Interviewer: The target, a DUF2197 domain-containing protein from Eubacterium, presents strands and loops that mix charged, polar and greasy side chains. How does a nanobody satisfy them together?

Target: MKKMNSKGKYEIFCHKCGKKMQMTNGIVTEGIIRLQGKWGYFSNKDLQMHTMDLCEECYDSITTLFKYPVDVTEYISVEDDYYTLEQV

Starting nanobody: QVQLQESGGGLVQAGGSLRLSCAASGRTIRNYDLGWYRQAPGKERELVATIDTNGNTEYADSVRGRFTIARDNAKNTVYLQMNSLNPEDTAVYYCNALDVNKLDPDDDVYWGQGTQVTVSS

Computed backbone of the complex, before any changes:
């Protein structure tokens, strides 16, 4: 969850646990994942884009409950210019 | 890219009212969290009010009940209605926009140039 604080400074919180992410010079300095998705025609949320930020602990707490493990591949950040929706 | 332009500032007597406007250009504001900040001479910039993409509002304690933030997505504009003004409200007022959908922290925040509000006793 992205927010400008009372001093006009950029802050990021985990959507699940509300943890304020540690930041240095505008960069999050701990494990975080940003997820974004669009709901389609057959959904009650059609035409909505949902965005959420999860700390690593909250991400693990959710994904370990999955019937199928998340698909994991490697990427090289300087060569991923084919990703327009790639999330950190 | 969003450009933000504030207007409606000026000199007003204590107990008076002003309405600030912030016109956005370049992109629609519908996906932006919007806010007003102020900075008095010799002080740090401080939050005045925010309004999110769903219309939920938040106010600094010092302005709650006196100020009202509103957004008009059709006019691409955010407003600050300021009532019961006092000399401590004297500051430069800045419009702020945060893109809720962009995942680039170096390019998802925008600021206006500011408008002066001066409240005389």
């Amino acid at each position: 969850m992205k927010k400008m604080n009372s001093k006009g400074k950029y802050e990021i919180f985990c959507h699940k646990c509300g943890k304020k992410m540690q930041m240095t010079n505008g960069i999050v300095t701990e494990g975080i994942i940003r997820l974004q998705g669009k709901w389609g025609y057959f959904s009650n949320k059609d035409l909505q884009m949902h965005t959420m930020d999860l700390c690593e602990e909250c991400y693990d707490s959710i994904t370990t409950l999955f019937k199928y493990p998340v698909d994991v591949t490697e990427y090289i950040s300087v060569e991923d210019d084919y990703y327009t929706l790639e999330q950190v | 890219q969003v450009q933000l332009q504030e207007s409606g500032g000026g000199l007003v007597q204590a107990g008076g009212s002003l309405r600030l406007s912030c016109a956005a250009s370049g992109r629609t504001i519908r996906n932006y969290d919007l806010g007003w900040y102020r900075q008095a001479p010799g002080k740090e910039r401080e939050l005045v009010a925010t309004i999110d993409t769903n219309g939920n509002t938040e106010y600094a304690d010092s302005v709650r009940g006196r100020f009202t933030i509103a957004r008009d997505n059709a006019k691409n504009t955010v407003y600050l209605q300021m009532n019961s003004l006092n000399p401590e409200d004297t500051a430069v007022y800045y419009c702020n926009a945060l893109d809720v959908n962009k995942l680039d922290p170096d390019d998802d925040v925008y600021w206006g140039q500011g408008t002066q509000v001066t409240v005389s006793s």

Designer: Its CDR3 loop makes most of the starting contacts, helped by the framework and CDR2. All structures and binding outcomes here come from computation, with nothing measured. Numbering runs sequentially along each chain, without an antibody scheme, and mutations are always in the nanobody.

Interviewer: What about D33Y in CDR1, where Asp33 only grazes the target's Lys2?

Designer: The modelled interaction gets weaker, and no reliable pose emerges. Losing a negative charge near that lysine may matter, as may the ring's bulk.

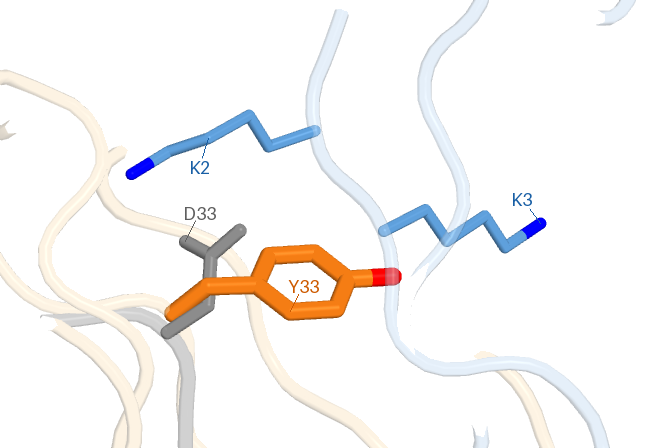
D33Y near target Lys2 and Lys3, with the old side chain gray, the new one orange and target residues blue. Each close-up shows one of several predicted models, with close polar atoms joined by dashes; the description keeps to bonds found in a majority of the models.

Interviewer: And D33E+L98F+L103V? In CDR3, Leu98 nestles against target Lys2, Lys3, Met4 and Tyr10, while Leu103 touches target Arg34.

Designer: Predicted binding weakens, and the pose is uncertain. Glutamate keeps the charge, so crowding by Phe98 is a possibility, but the mutations cannot be separated.

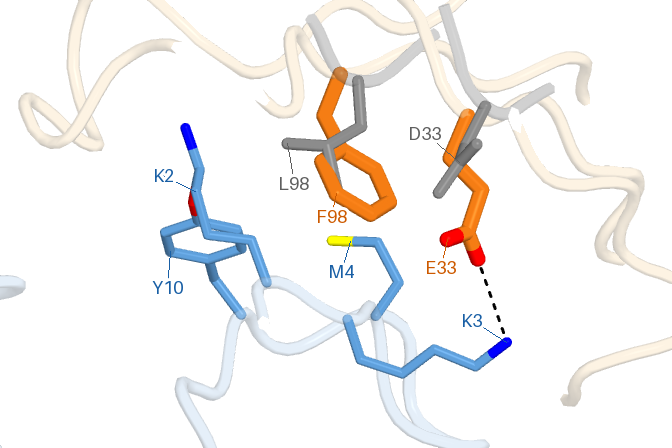
L98F and D33E with target Lys2, Lys3, Met4 and Tyr10.

Interviewer: In N101F+D104S, Asn101 touches target Met49 and hydrogen-bonds through its backbone to target Gln36. Asp104 has no steady partner.

Designer: The modelled interaction gets stronger, making this the parent sequence. Phe101 keeps those contacts and reaches target Thr51, while Ser104's backbone bonds to target Lys2. Nearby, Pro105 gains a backbone bond to target Tyr10 and touches target Ile32. Better nonpolar coverage or a resettled loop could be responsible.

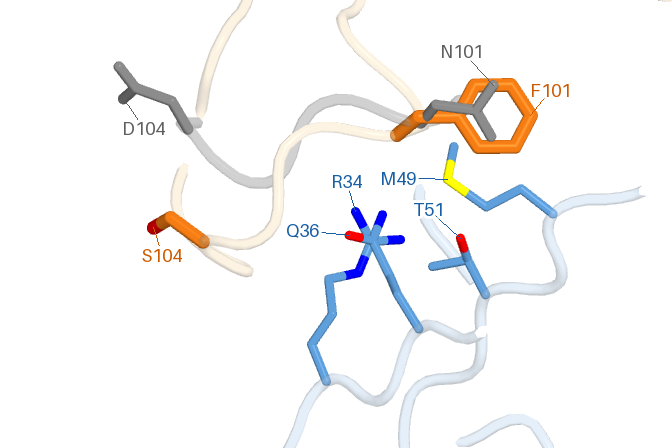
N101F and D104S with target Arg34, Gln36, Met49 and Thr51.

Interviewer: What does V100I+V109Y do? Val100's backbone bonds to target Arg34, and Val109 lies against target Met4 and Tyr10.

Designer: It weakens the modelled interaction. Both replacements keep those partners, but the new contacts of Ser104 and Pro105 vanish, despite gains elsewhere. The added bulk may displace the loop.

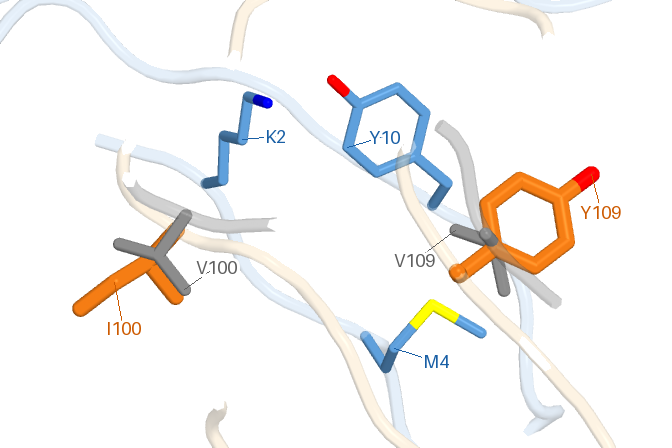
V100I and V109Y with target Lys2, Met4 and Tyr10.

Interviewer: Consider D99S+F101Y. Asp99's backbone bonds to target Lys2, and Phe101 covers target Met49 and Thr51.

Designer: Computed binding is far weaker, with no dependable pose. Asp99's side chain might support the loop, or the added hydroxyl at 101 might fit poorly.

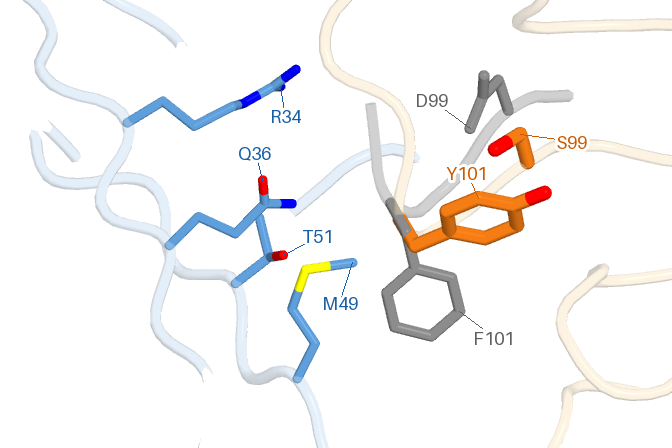
F101Y and D99S with target Arg34, Gln36, Met49 and Thr51.

Interviewer: How about S104N+D106S? Ser104 has its backbone bond to target Lys2, while Asp106 touches target Ile27 and bonds to the backbone of target Val28.

Designer: The modelled interaction weakens and the pose shifts. Asn104 merely brushes target Tyr83, Ser106 has no steady partner, and Pro105 loses its hold. This turn may need a small residue at 104.

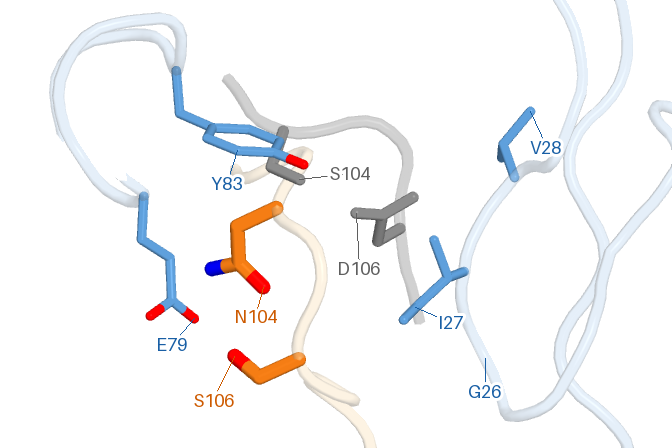
S104N and D106S with target Gly26, Ile27, Val28, Glu79 and Tyr83.

Interviewer: Then P105Y, replacing the proline that touches target Ile32 and bonds through its backbone to target Tyr10?

Designer: Predicted binding strengthens, and this becomes the parent sequence. Tyr105 lies against the target's Ile12, Val28, Ile32, Arg34 and Asp53, hydrogen-bonding to Asp53 and to the backbone of Ile33 and Arg34. A ring with a polar tip seems to suit this greasy patch with polar edges, even though the binder's Asp106 loses its hold on target Ile27 and Val28.

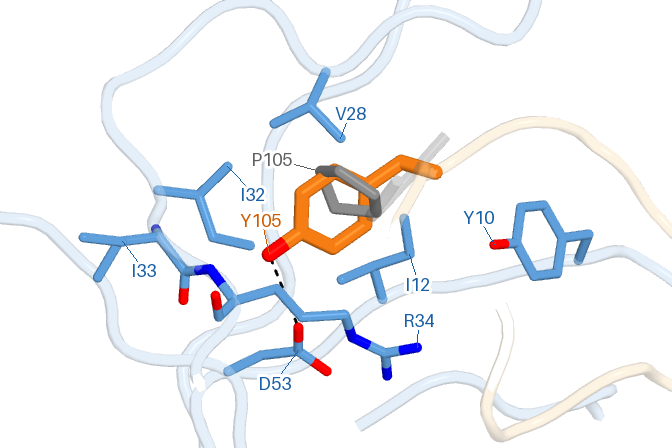
P105Y with target Tyr10, Ile12, Val28, Ile32, Ile33, Arg34 and Asp53.

Interviewer: What happens with N31L+L98K? Asn31 in CDR1 skims target Met49, and Leu98 still sits among target Lys2, Lys3, Met4 and Tyr10.

Designer: The modelled interaction gets much weaker, leaving no trustworthy pose. Lys98 would put positive charge beside the target's lysines, a plausible cause, though Leu31 may contribute.

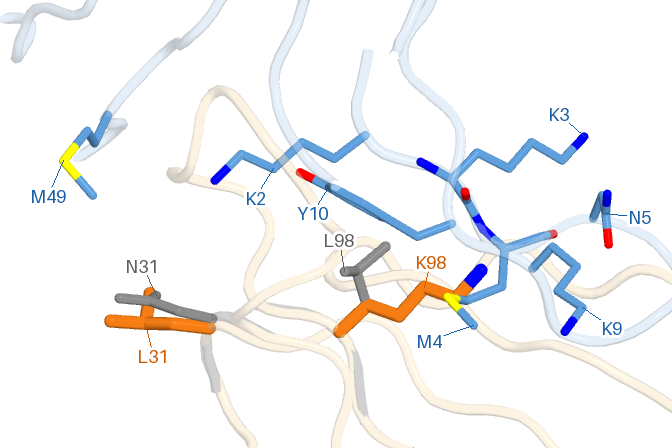
L98K and N31L, overlaid on the parent's pose, with target Lys2, Lys3, Met4, Asn5, Lys9, Tyr10 and Met49.

Interviewer: D33R+E58K reverses the charges of Asp33, near target Lys2, and CDR2's Glu58, which forms a salt bridge with target Lys3.

Designer: Predicted binding falls sharply, and the placement is unresolved. Attraction to those lysines presumably turns into repulsion.

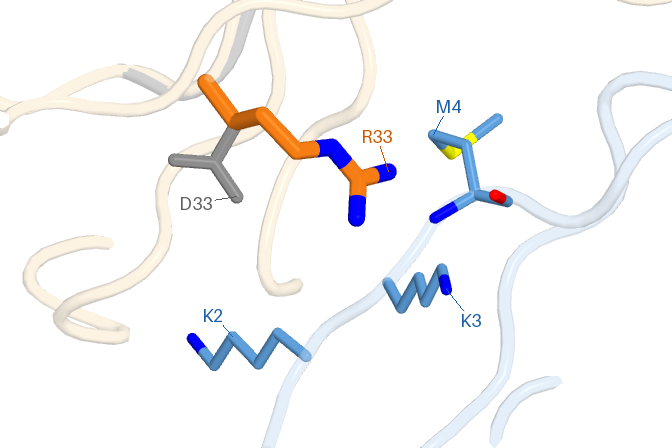
D33R, overlaid on the parent's pose, with target Lys2, Lys3 and Met4.

Interviewer: And E58S+K102Y, changing that same Glu58 along with Lys102, whose backbone bonds to target Lys2 and Arg34?

Designer: The result is a far weaker modelled interaction. Tyr102 keeps the backbone bonds, but Ser58 has no steady contact, and framework Arg45 lets go of the target's backbone at Lys7 and Gly8. The missing salt bridge is a likely contributor, although it is not isolated.

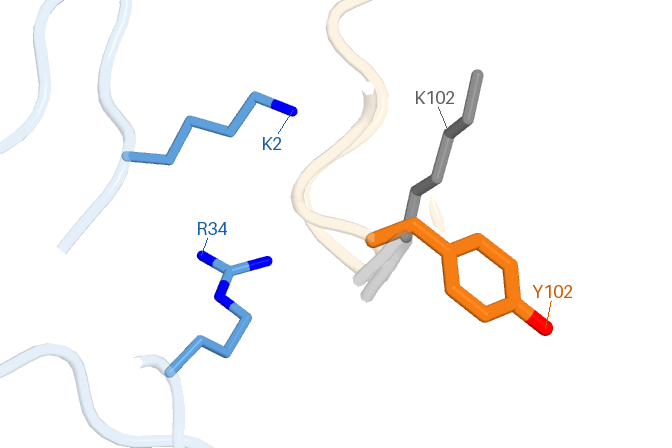
K102Y with target Lys2 and Arg34.

Interviewer: In R30S+F101V+D108V, neither CDR1's Arg30 nor CDR3's Asp108 has a steady partner in the parent, while Phe101 covers target Met49 and Thr51.

Designer: The modelled interaction strengthens, giving a new parent sequence. Val108 rests on target Tyr10, and Ser30 stays unengaged. Val101 gives up target Thr51 but keeps Met49 and its backbone bond to Gln36, so a ring is evidently unnecessary there. Nonpolar contact at 108 may help, as may shedding positive charge near a lysine-rich site.

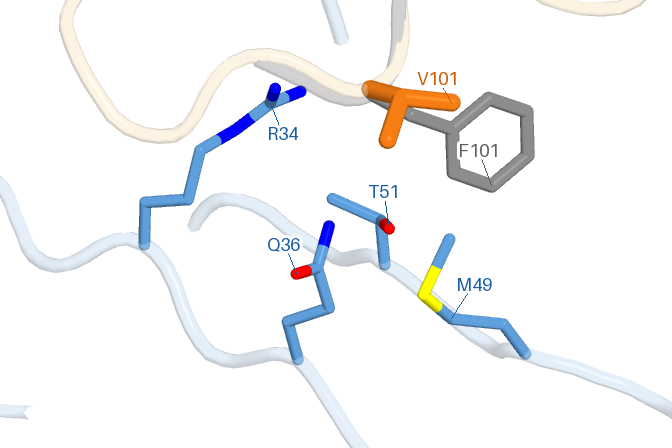
F101V with target Arg34, Gln36, Met49 and Thr51.

Interviewer: What of L98F+K102R? Leu98 contacts target Lys2, Lys3, Met4 and Tyr10, and Lys102 retains its backbone bonds.

Designer: Computed binding becomes much weaker, without a credible pose. Arginine preserves the charge, and Phe98 again accompanies a loss, suggesting that its space is too tight for a ring.

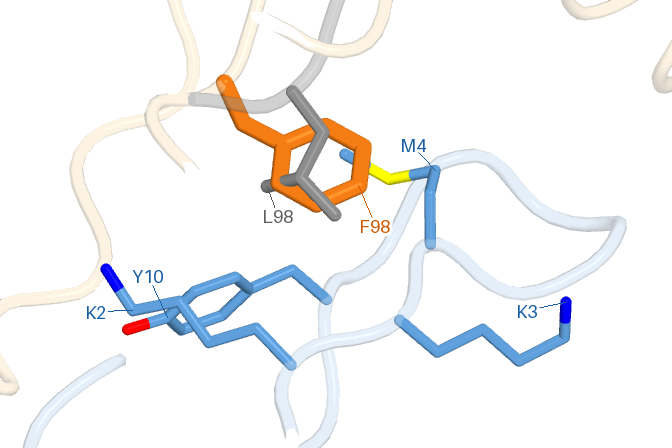
L98F with target Lys2, Lys3, Met4 and Tyr10.

Interviewer: L98P+V101N+S104T alters that leucine together with Val101 and Ser104, whose backbones bond to target Gln36 and Lys2 respectively.

Designer: Here the modelled interaction is far weaker and the pose undetermined. Proline removes a backbone NH and could distort the loop, while threonine could crowd the turn. Asn101 is already compatible with the starting pose, making it less suspect.

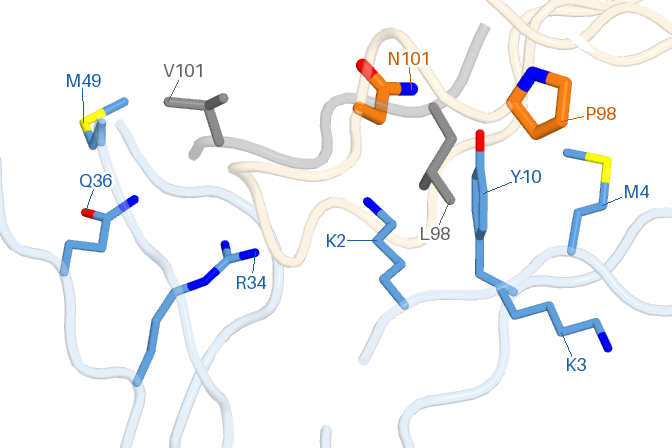
L98P and V101N with target Lys2, Lys3, Met4, Tyr10, Arg34, Gln36 and Met49.

Interviewer: How does V100I+Y105H fare? Val100's backbone bonds to target Arg34, while Tyr105 covers the target's Ile12 and Ile32 patch and bonds to its Asp53.

Designer: Predicted binding drops steeply, and no pose is convincing. Histidine is shorter and more polar, so it probably cannot span the patch. However, Ile100 also appears in an earlier weaker design and may share the blame.

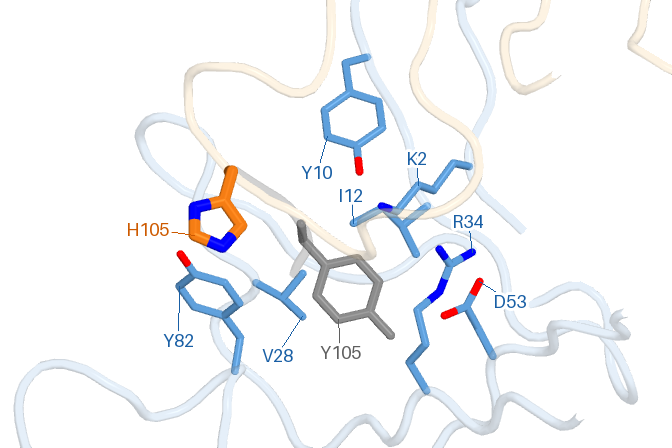
Y105H, overlaid on the parent's pose, with target Lys2, Tyr10, Ile12, Val28, Arg34, Asp53 and Tyr82.

Interviewer: And V100T+V108G, where Val100 has that Arg34 bond and Val108 leans on target Tyr10?

Designer: The modelled interaction gets much weaker. Thr100 keeps its bond, but Gly108 has no steady contact. Asp107 now touches target Tyr10 while Leu98 leaves it, and Lys102 and Ser104 lose their backbone bonds to target Lys2. Glycine's flexibility and missing side chain may loosen the loop.

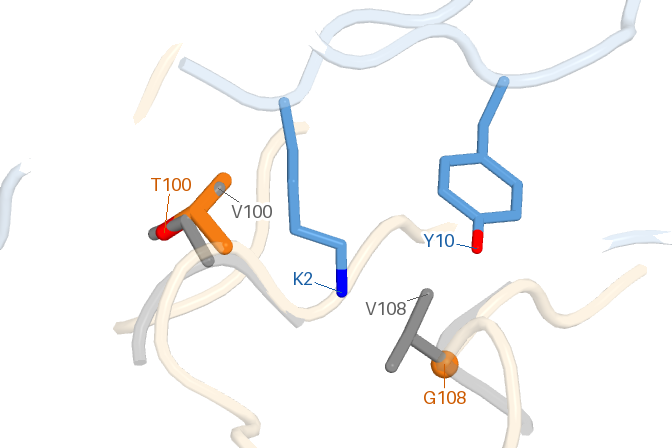
V100T and V108G with target Lys2 and Tyr10.

Interviewer: What about T53I+D106S? Thr53 in CDR2 has no steady partner, and Asp106 now only brushes target Gly26.

Designer: The modelled interaction gets stronger, and both mutations are carried forward. Neither new residue makes steady contact, and Val101 loses target Met49, so the contacts do not explain the gain. Ser106 accompanies a loss earlier, but alongside Asn104 and in a parent where Asp106 has partners.

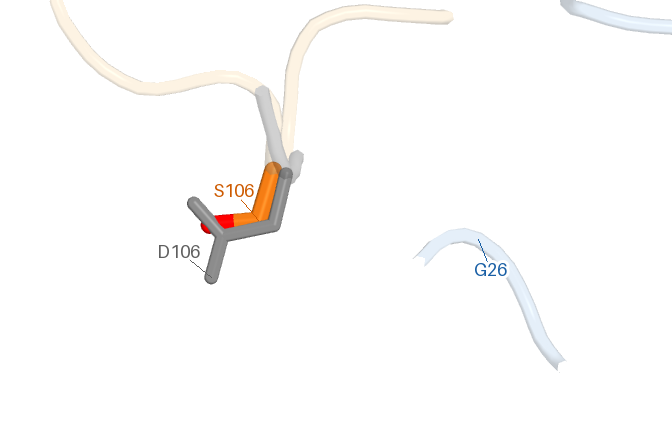
D106S with target Gly26.

Interviewer: Which design comes out best overall?

Designer: That one, with R30S+T53I+N101V+D104S+P105Y+D106S+D108V relative to the start. Its modelled interaction is far stronger, and its interface is predicted with confidence.

Final nanobody: QVQLQESGGGLVQAGGSLRLSCAASGRTISNYDLGWYRQAPGKERELVATIDINGNTEYADSVRGRFTIARDNAKNTVYLQMNSLNPEDTAVYYCNALDVVKLSYSDVVYWGQGTQVTVSS

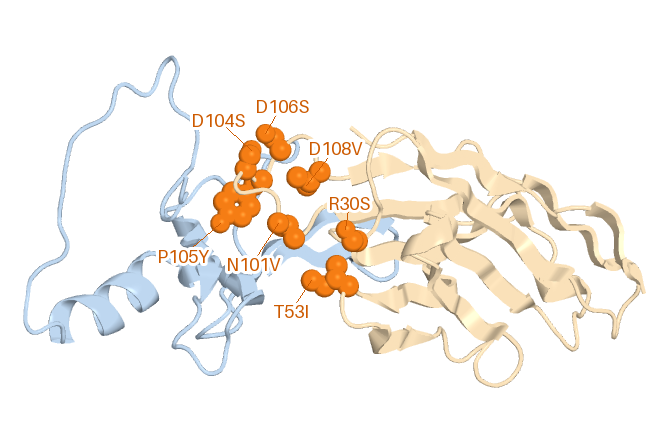
The final complex, with the target pale blue, the binder pale orange and side chains that differ from the start as orange spheres.

Interviewer: So what does this target want from a binder?

Designer: The predictions favor a CDR3 whose backbone, from 99 through 105, hydrogen-bonds to the target's Lys2, Tyr10, Arg34 and Gln36. Tyrosine at 105 has the clearest support, covering target Ile12 and Ile32 while bonding to target Asp53. Leucine at 98 and valines at 108 and 109 supply compact nonpolar contact around target Met4 and Tyr10, with valine at 100 and 101 and serine at 104 also favored.

Outside CDR3, they favor keeping Asp33, Glu58 and Glu44 near the target's Lys2, Lys3 and Lys7, and framework Tyr37, Leu47 and Trp111 along the target's Met4 to Gly8. They argue against positive charge facing those lysines, a ring or proline at 98, extra bulk at 33 or 104, histidine at 105 and glycine at 108, though most of these warnings rest on combined mutations.